Q: The target is a PRC-barrel domain-containing protein from Alphaproteobacteria: MTDVMAKPHQLIASDRVEGTAVRRPNGDRIGHIERLMIDKVTGKVSYAILSFGGFLGMGTNLLPLPWARLTYNTRFEAYQLDIDDEELRHAPSFRADKDFDWGDRSQEAELHRYYGIPPYWGGF

The starting binder is a nanobody, numbered sequentially rather than by an antibody scheme: QVQLQESGGGLVQAGGSLRLSCAVSGITFSSYDYYWYRQAPGKQRELVAIIRSSGRTNYADSAKGRFTISRDNTKNTVYLQMDNLKPEDTAVYYCNAEDKYGQYWGQGTQVTVSS

In silico complex, binder last:
């Protein structure tokens, strides 16, 4: 008898996205998704906030990551991010005990310039 | 102290079998997901097999049908049964334990498959 395959779908519950691992293509763990930043008007996900900070959780960094940089890997059941150590080290980030100023569009523009992702505001 | 100690590696002829073990201490064994990675000389490390705390498993394409990951919660041990070994499977094999907050690595065990 052949195996019966479950029907695939493209949806994930938002509370399941939070806590999902983020991995390099080779499977190495980078961190996990701490939360999503959703455009409250359009309902689209603009950023994932990546929690990484390897050493004993001390000094954990939060990295706003444009959603377009992530793909879902069904083999790993995780989000995949193709980023090398230098790109990760220099990425715009903030400490867990401080807030990112989402009211300052210039900081968001810097994120989009860094990652080469067109802004979600201003039309395309 | 969290410790993951791999064993069971060695030299084997192509077509043969080995069973790797990873003895785990210093954490609540049943609460973790476990991974086997491998790294061949001159290559990037790659994920080979996954076993979740639920018991669900996943495999890299290179391992499907030949390798079986398992866990024994009474012995706090993770296993990788490797069958029909090929020279391409020659690598250092690493055990890894992971939860939401972080991960722990073993020291690795060498597997060498001769033709």
């Amino acid at each position: 008898m052949t195996d019966v395959m479950a029907k695939p779908h493209q949806l994930i519950a938002s509370d399941r996205v939070e806590g999902t691992a983020v991995r390099r293509p080779n499977g190495d763990r980078i961190g996990h998704i701490e939360r999503l930043m959703i455009d409250k008007v359009t309902g689209k996900v603009s950023y994932a906030i990546l929690s990484f900070g390897g050493f004993l959780g001390m000094g954990t960094n939060l990295l706003p990551l444009p959603w377009a940089r992530l793909t879902y890997n069904t083999r790993f059941e995780a989000y995949q991010l193709d980023i090398d150590d230098e790109e990760l080290r220099h990425a715009p980030s903030f400490r867990a005990d401080k807030d990112f100023d989402w009211g300052d569009r210039s900081q968001e523009a810097e994120l989009h310039r860094y990652y080469g992702i067109p802004p979600y505001w201003g039309g395309f | 102290q969290v410790q993951l100690q791999e064993s069971g590696g060695g030299l084997v002829q192509a077509g043969g079998s080995l069973r790797l073990s990873c003895a785990v201490s210093g954490i609540t064994f049943s609460s973790y997901d476990y991974y086997w990675y491998r790294q061949a000389p001159g290559k990037q490390r790659e994920l080979v097999a996954i076993i979740r705390s639920s018991g669900r498993t996943n495999y890299a394409d290179s391992a499907k049908g030949r390798f079986t990951i398992s866990r024994d919660n009474t012995k706090n041990t993770v296993y990788l049964q490797m069958d029909n070994l090929k020279p391409e499977d020659t690598a250092v094999y690493y055990c890894n334990a992971e939860d939401k907050y972080g991960q722990y690595w073993g020291q690795g065990t060498q597997v060498t498959v001769s033709s």

How does it sit on the target?

A: All structures and binding effects here are model predictions, and experiments might show otherwise. The nanobody uses both its loops and its framework. In CDR3, Glu98 forms salt bridges with target Arg23 and Arg29, while in CDR2, Arg52 and Arg56 pair with target Glu77. Framework residues Tyr37, Arg45 and Leu47 hold the target loop from Asn26 to Asp28, and binder Asp61 pairs with target Arg75. This design is the first reference, and each step makes swaps in the best binder so far.

Q: The first step is I50E+E98D. Ile50 grazes target Arg75 and Phe76, and Glu98 bridges target Arg23 and Arg29. Does the variant bind better or worse than the reference?

A: Far worse; predicted binding drops, and no reliable pose emerges. The shorter aspartate may not reach both arginines, and a charge beside target Phe76 may also be costly.

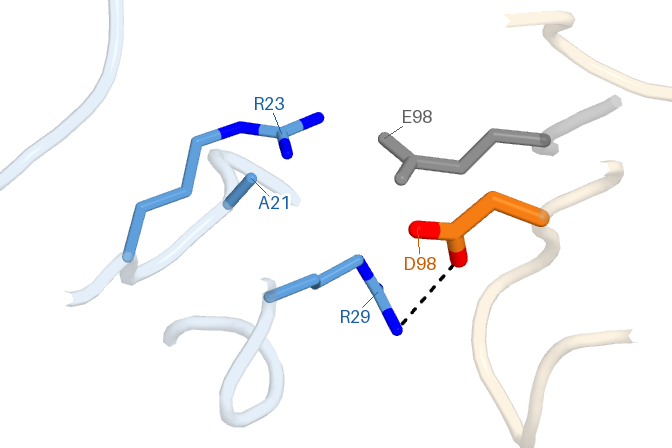
E98D is shown with the old side chain in gray, the new one in orange, and target Ala21, Arg23 and Arg29 in blue. Throughout, dashed lines are the polar contacts of just the one model drawn; the text follows the consensus of the predictions, so the two can differ.

Q: In N58Q+E98R+K100W, Glu98 changes again, along with Asn58, which brushes target Arg75 and Glu77, and Lys100, whose backbone hydrogen-bonds to target Arg29. Is this likely to strengthen binding?

A: No, it is predicted to weaken it greatly, leaving the binder's placement uncertain. Arg98 would face two target arginines, so repulsion is a plausible cause.

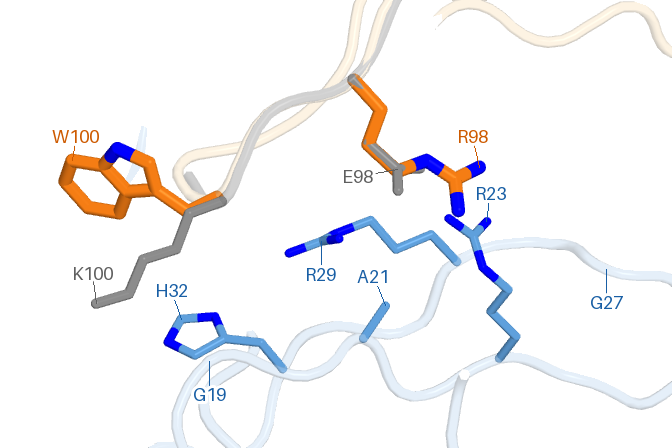
K100W and E98R are overlaid on the reference pose near target Arg23, Arg29 and His32.

Q: R56P+E98R replaces the partners of target Glu77, Arg23 and Arg29. Does it favour or disfavour binding?

A: It strongly disfavours predicted binding, and no convincing complex forms. Salt bridges are probably lost on both sides of the site, and proline may distort CDR2.

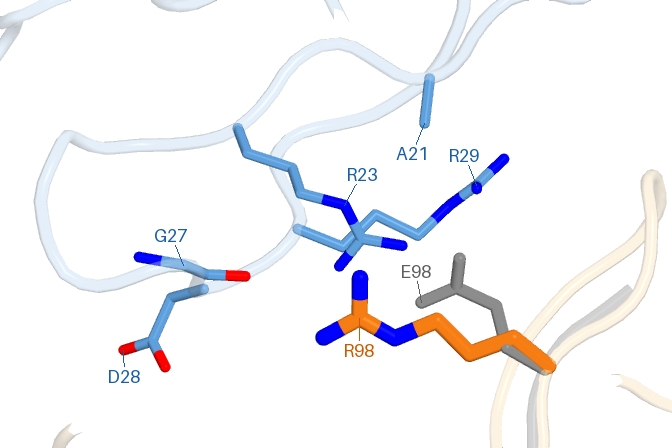
E98R is overlaid on the reference pose near target Arg23, Asp28 and Arg29.

Q: Tyr35 hydrogen-bonds to and rests against target Arg23, Ile50 skims target Arg75 and Phe76, and Gln103 just reaches target Arg29. What is the verdict on Y35W+I50V+Q103M?

A: Neutral; predicted binding is flat, so the reference stays. Trp35 lies against target Arg23 and Phe76, Val50 against Phe76, and Met103 against Arg29. The added packing may offset the lost hydrogen bond.

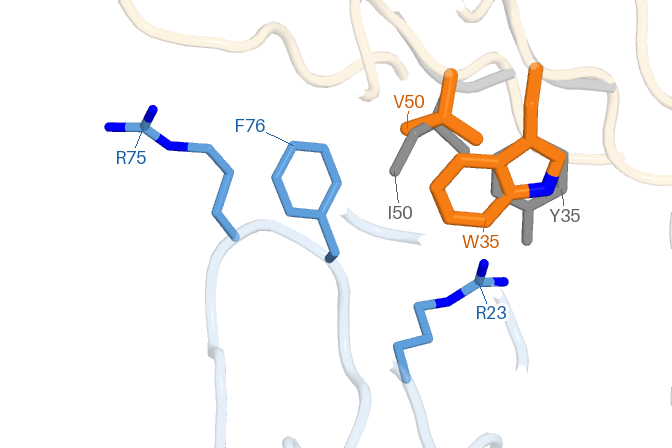
Y35W and I50V appear with target Arg23, Arg75 and Phe76.

Q: Ser53 has no lasting contact, and Asn58 only brushes target Arg75 and Glu77. Does S53T+N58L bind better or worse?

A: Better; predicted binding improves, and this becomes the reference. Leu58 packs against target Phe76 and Glu77, while Thr53 stays free of the target. A nonpolar side chain suits the aromatic ring, which could explain the gain, though neither swap is tested alone.

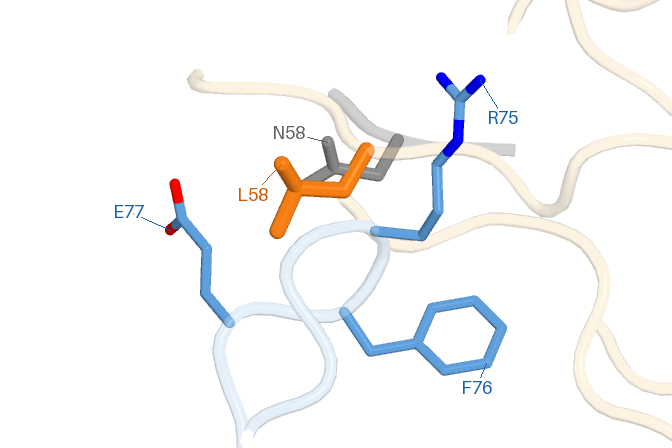
N58L appears with target Arg75, Phe76 and Glu77.

Q: Arg52 and Arg56 pair with target Glu77, and Arg52 also bonds to the backbone of target Phe76. Lys100 now only grazes target Arg29 and His32. Is R52K+R56Y+K100S likely to strengthen binding?

A: No, a large loss is predicted, with no dependable pose. Lysine keeps the charge but lacks arginine's spread of hydrogen-bond donors, and tyrosine is neutral, so the hold on Glu77 probably suffers.

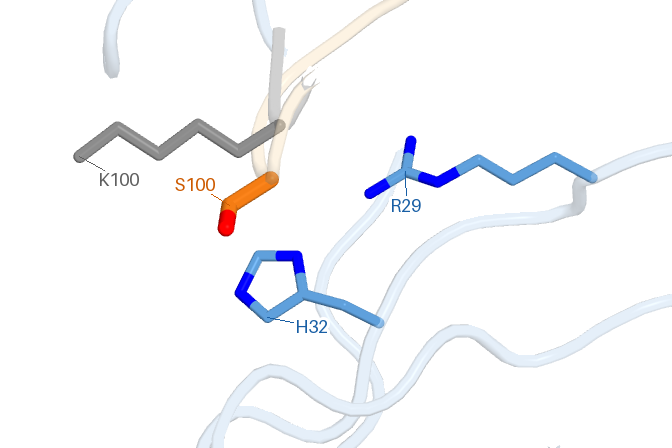
K100S appears with target Arg29 and His32.

Q: Ile50 and Leu58 lean on target Phe76, and Leu58 and Arg56 engage target Glu77. Does I50N+R56G+L58T favour binding?

A: It heavily disfavours it in the prediction, and the binder finds no clear position. Smaller, more polar residues would plausibly uncover Phe76, while glycine gives up a salt bridge.

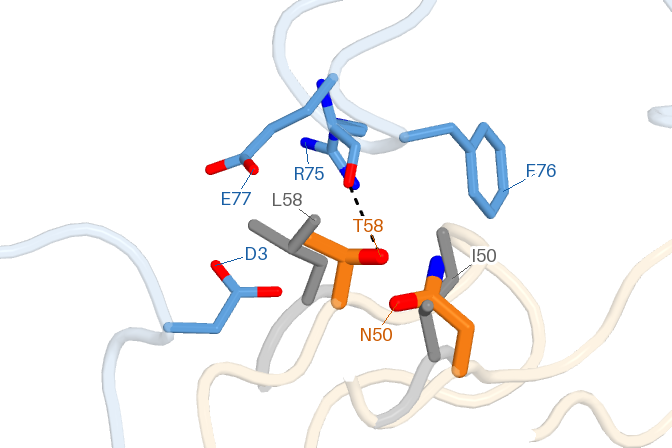
L58T and I50N appear with target Arg75, Phe76 and Glu77.

Q: Lys100 lightly touches target Arg29 and His32, Gly102 has no steady partner, and Gln103 skims Arg29. What is the verdict on K100R+G102N+Q103E?

A: Favourable; predicted binding goes up, and all three swaps enter the reference. Arg100 rests on target Gly19 and His32, with backbone hydrogen bonds to Arg29 and His32, and binder Tyr101 now meets His32 too. Asn102 and Glu103 only graze target Phe55 and Arg29, respectively. CDR3 seems to seat more closely, but no single swap can take the credit.

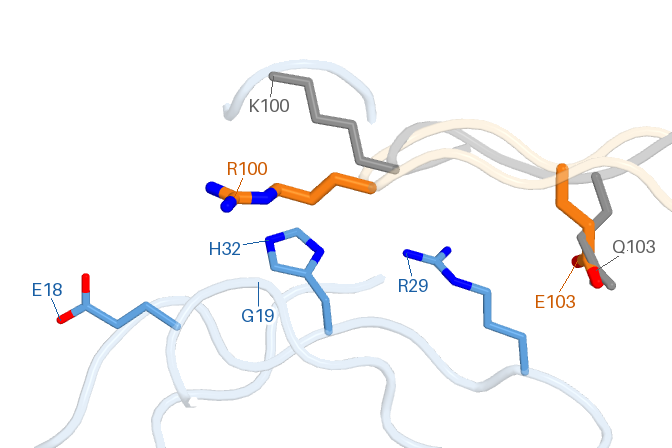
K100R and Q103E appear with target Gly19, Arg29 and His32.

Q: Arg52 holds target Glu77 and the Phe76 backbone. Is R52S alone better or worse?

A: Much worse; predicted binding falls, and no trustworthy pose remains. Serine is uncharged and probably too short for either contact.

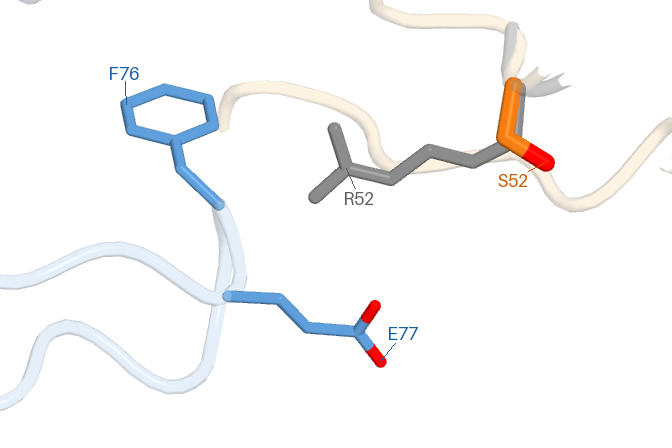
R52S is overlaid on the reference pose near target Phe76 and Glu77.

Q: Arg56 lies against target Glu77 and forms a salt bridge with it. Is R56N likely to strengthen binding?

A: No, it is expected to weaken it sharply, and the pose becomes uncertain. Arg52 is still present, so Glu77 appears to want both positive partners.

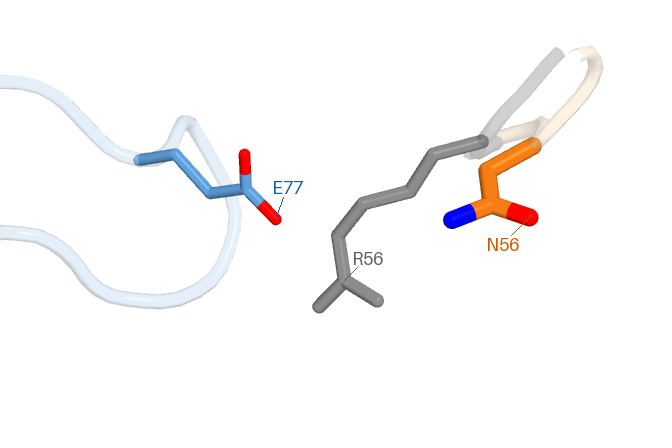
R56N appears with target Glu77.

Q: Leu58 covers target Phe76 and Glu77, Tyr59 brushes target Arg75 and Phe76, and Asp99 grazes target Arg29. Does L58V+Y59E+D99W favour or disfavour binding?

A: It strongly disfavours modelled binding, with no settled placement. Valine may fall short of Phe76, or tryptophan may disturb CDR3, but the effects cannot be separated.

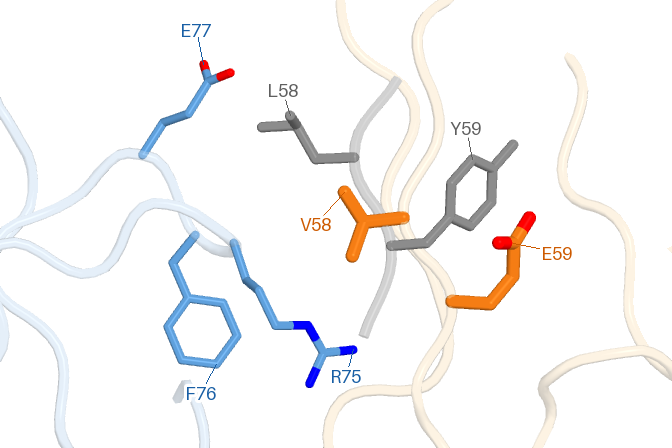
L58V and Y59E appear with target Arg75, Phe76 and Glu77.

Q: R52L+Y59F+N102L changes Arg52, a partner of target Glu77, plus Tyr59 and Asn102, which skim target Phe76 and Phe55, respectively. What is the verdict?

A: Very unfavourable; predicted binding goes far down, without a reliable pose. Leucine cannot make the polar contacts of Arg52, and R52S suggests that this loss could suffice.

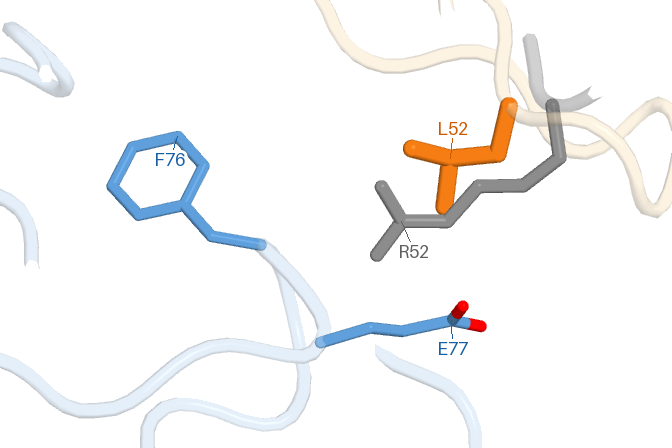
R52L appears with target Phe76 and Glu77.

Q: Arg56 pairs with target Glu77, and Arg100 rests on target Gly19 and His32. Does R56S+R100I bind better or worse?

A: Worse; predicted binding drops. Ile100 keeps the packing and backbone bonds, whereas Ser56 loses touch with the target, so the missing salt bridge is the likelier cause. The contacts do not explain why the drop is milder than with R56N.

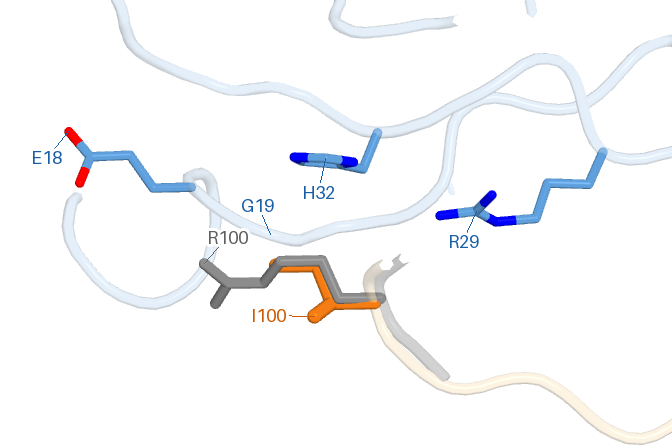
R100I appears with target Gly19, Arg29 and His32.

Q: Tyr59 has only glancing contact with target Arg75 and Phe76, while Glu98 bridges target Arg23 and Arg29. Is Y59Q+E98D likely to strengthen binding?

A: No, a steep loss is predicted, with no credible pose. Both variants containing Asp98 fare badly, suggesting that reach matters as well as charge, although neither isolates the swap.

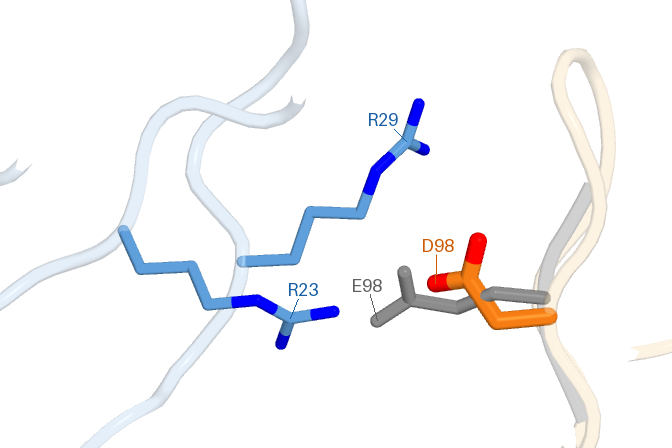
E98D appears with target Arg23 and Arg29.

Q: Arg52 and Leu58 both engage target Phe76 and Glu77. Does R52L+L58E favour binding?

A: It greatly disfavours computed binding, and the complex is poorly defined. Removing a positive charge and adding a negative one near Glu77 probably turns attraction toward repulsion.

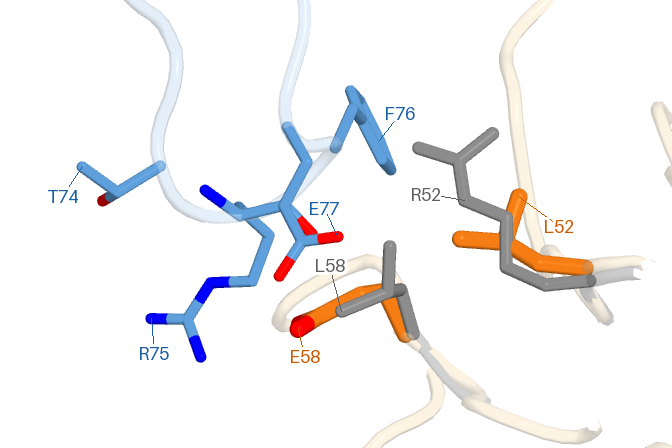
L58E and R52L are overlaid on the reference pose near target Arg75, Phe76 and Glu77.

Q: Binder Thr28, in CDR1, makes no stable contact. What is the verdict on T28I?

A: Neutral; predicted binding is flat, and the swap is not kept. Ile28 also stays clear of the target, which probably explains the result. Binder Arg56 loses its packing against target Glu77 at no evident cost.

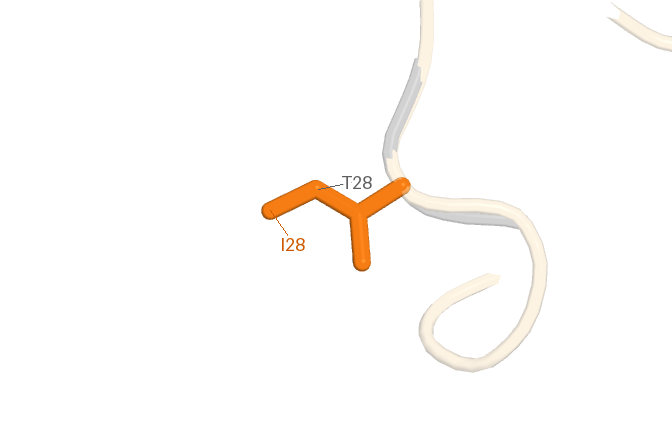
T28I is shown with no target residue close enough to draw.

Q: Tyr35 lies against target Arg23 and hydrogen-bonds to it. Does Y35P bind better or worse?

A: Better; predicted binding improves, making this the reference. Pro35 has no steady target contact, but binder Asp99 gains a backbone hydrogen bond to target Arg29. Removing the bulky ring may let CDR3 settle, though the contacts at position 35 do not explain the gain.

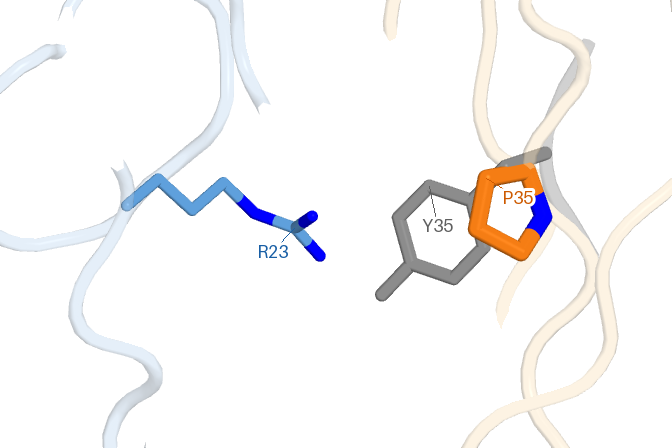
Y35P appears with target Arg23.

Q: Tyr59 grazes target Arg75 and Phe76, Arg100 sits on target Gly19 and His32, and Glu103 brushes target Arg29. Is Y59Q+R100T+E103D likely to strengthen binding?

A: No, it is predicted to weaken it. Thr100 keeps its packing on His32 and its backbone bond to Arg29, but loses Gly19 and the bond to His32. Gln59 still grazes the target, Asp103 loses contact, and binder Glu98 loses its salt bridge to Arg29. CDR3 probably sits more loosely.

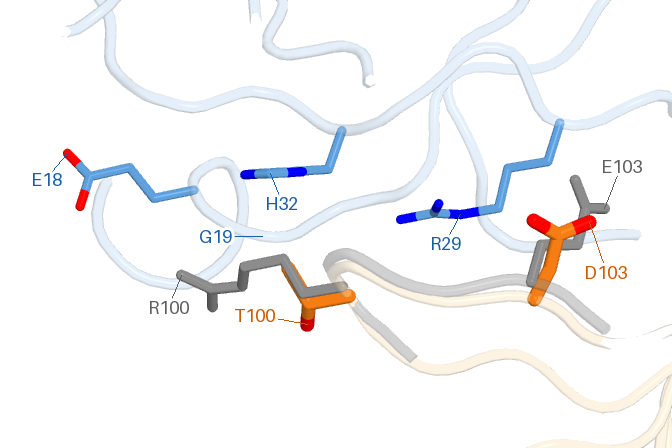
R100T and E103D appear with target Gly19, Arg29 and His32.

Q: Arg100 touches target Gly19 and His32, with backbone bonds to Arg29 and His32. Does R100K favour or disfavour binding?

A: It does neither in the prediction, so Arg100 stays. Lys100 loses Gly19 but retains both backbone bonds and the His32 packing, suggesting that these matter more than arginine itself.

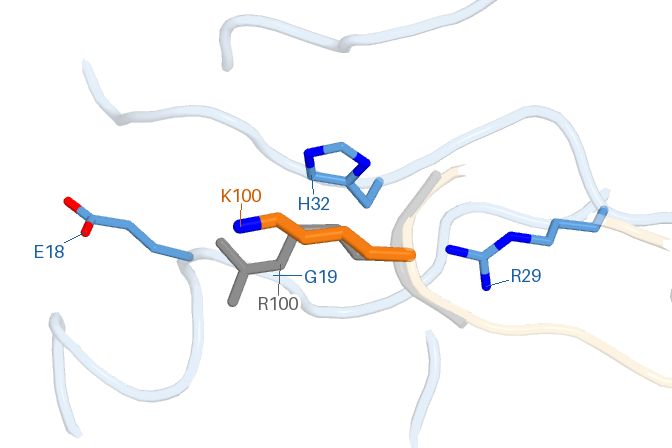
R100K appears with target Gly19, Arg29 and His32.

Q: Which design is best overall?

A: The one carrying Y35P+S53T+N58L+K100R+G102N+Q103E, which has a confidently modelled interface and is predicted to bind far better than the start: QVQLQESGGGLVQAGGSLRLSCAVSGITFSSYDYPWYRQAPGKQRELVAIIRTSGRTLYADSAKGRFTISRDNTKNTVYLQMDNLKPEDTAVYYCNAEDRYNEYWGQGTQVTVSS

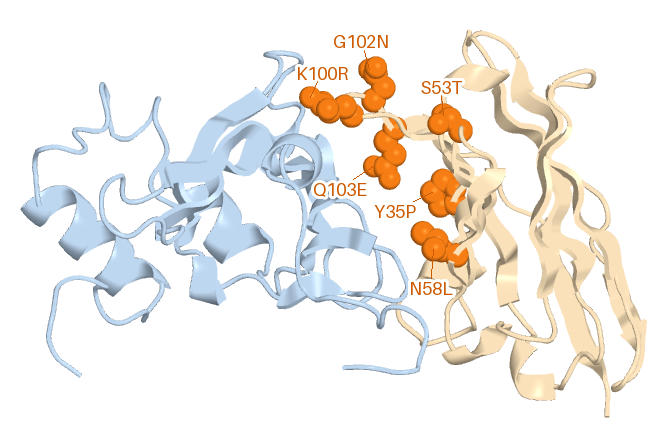
The final complex shows the target in pale blue and the binder in pale orange, with side chains that differ from the start as orange spheres.

Q: What does this target want from a binder?

A: The predictions favour matched charges on both sides of the site: arginines at binder positions 52 and 56 for target Glu77, and glutamate at 98 for target Arg23 and Arg29. Single swaps support the arginines, while the case for Glu98 rests on combined ones. Target Phe76 appears to prefer nonpolar neighbours, such as binder Ile50 and Leu58. Framework Tyr37, Arg45, Leu47 and Asp61 also carry the interface, though no step tests them.

In CDR3, the predictions favour backbone bonds to target Arg29 and His32, with either arginine or lysine at binder position 100. At position 35, proline does better than tyrosine despite giving up direct contact. The changes to avoid are replacing either CDR2 arginine, shortening Glu98 or reversing its charge, and putting polar or acidic side chains in the patch that covers target Phe76.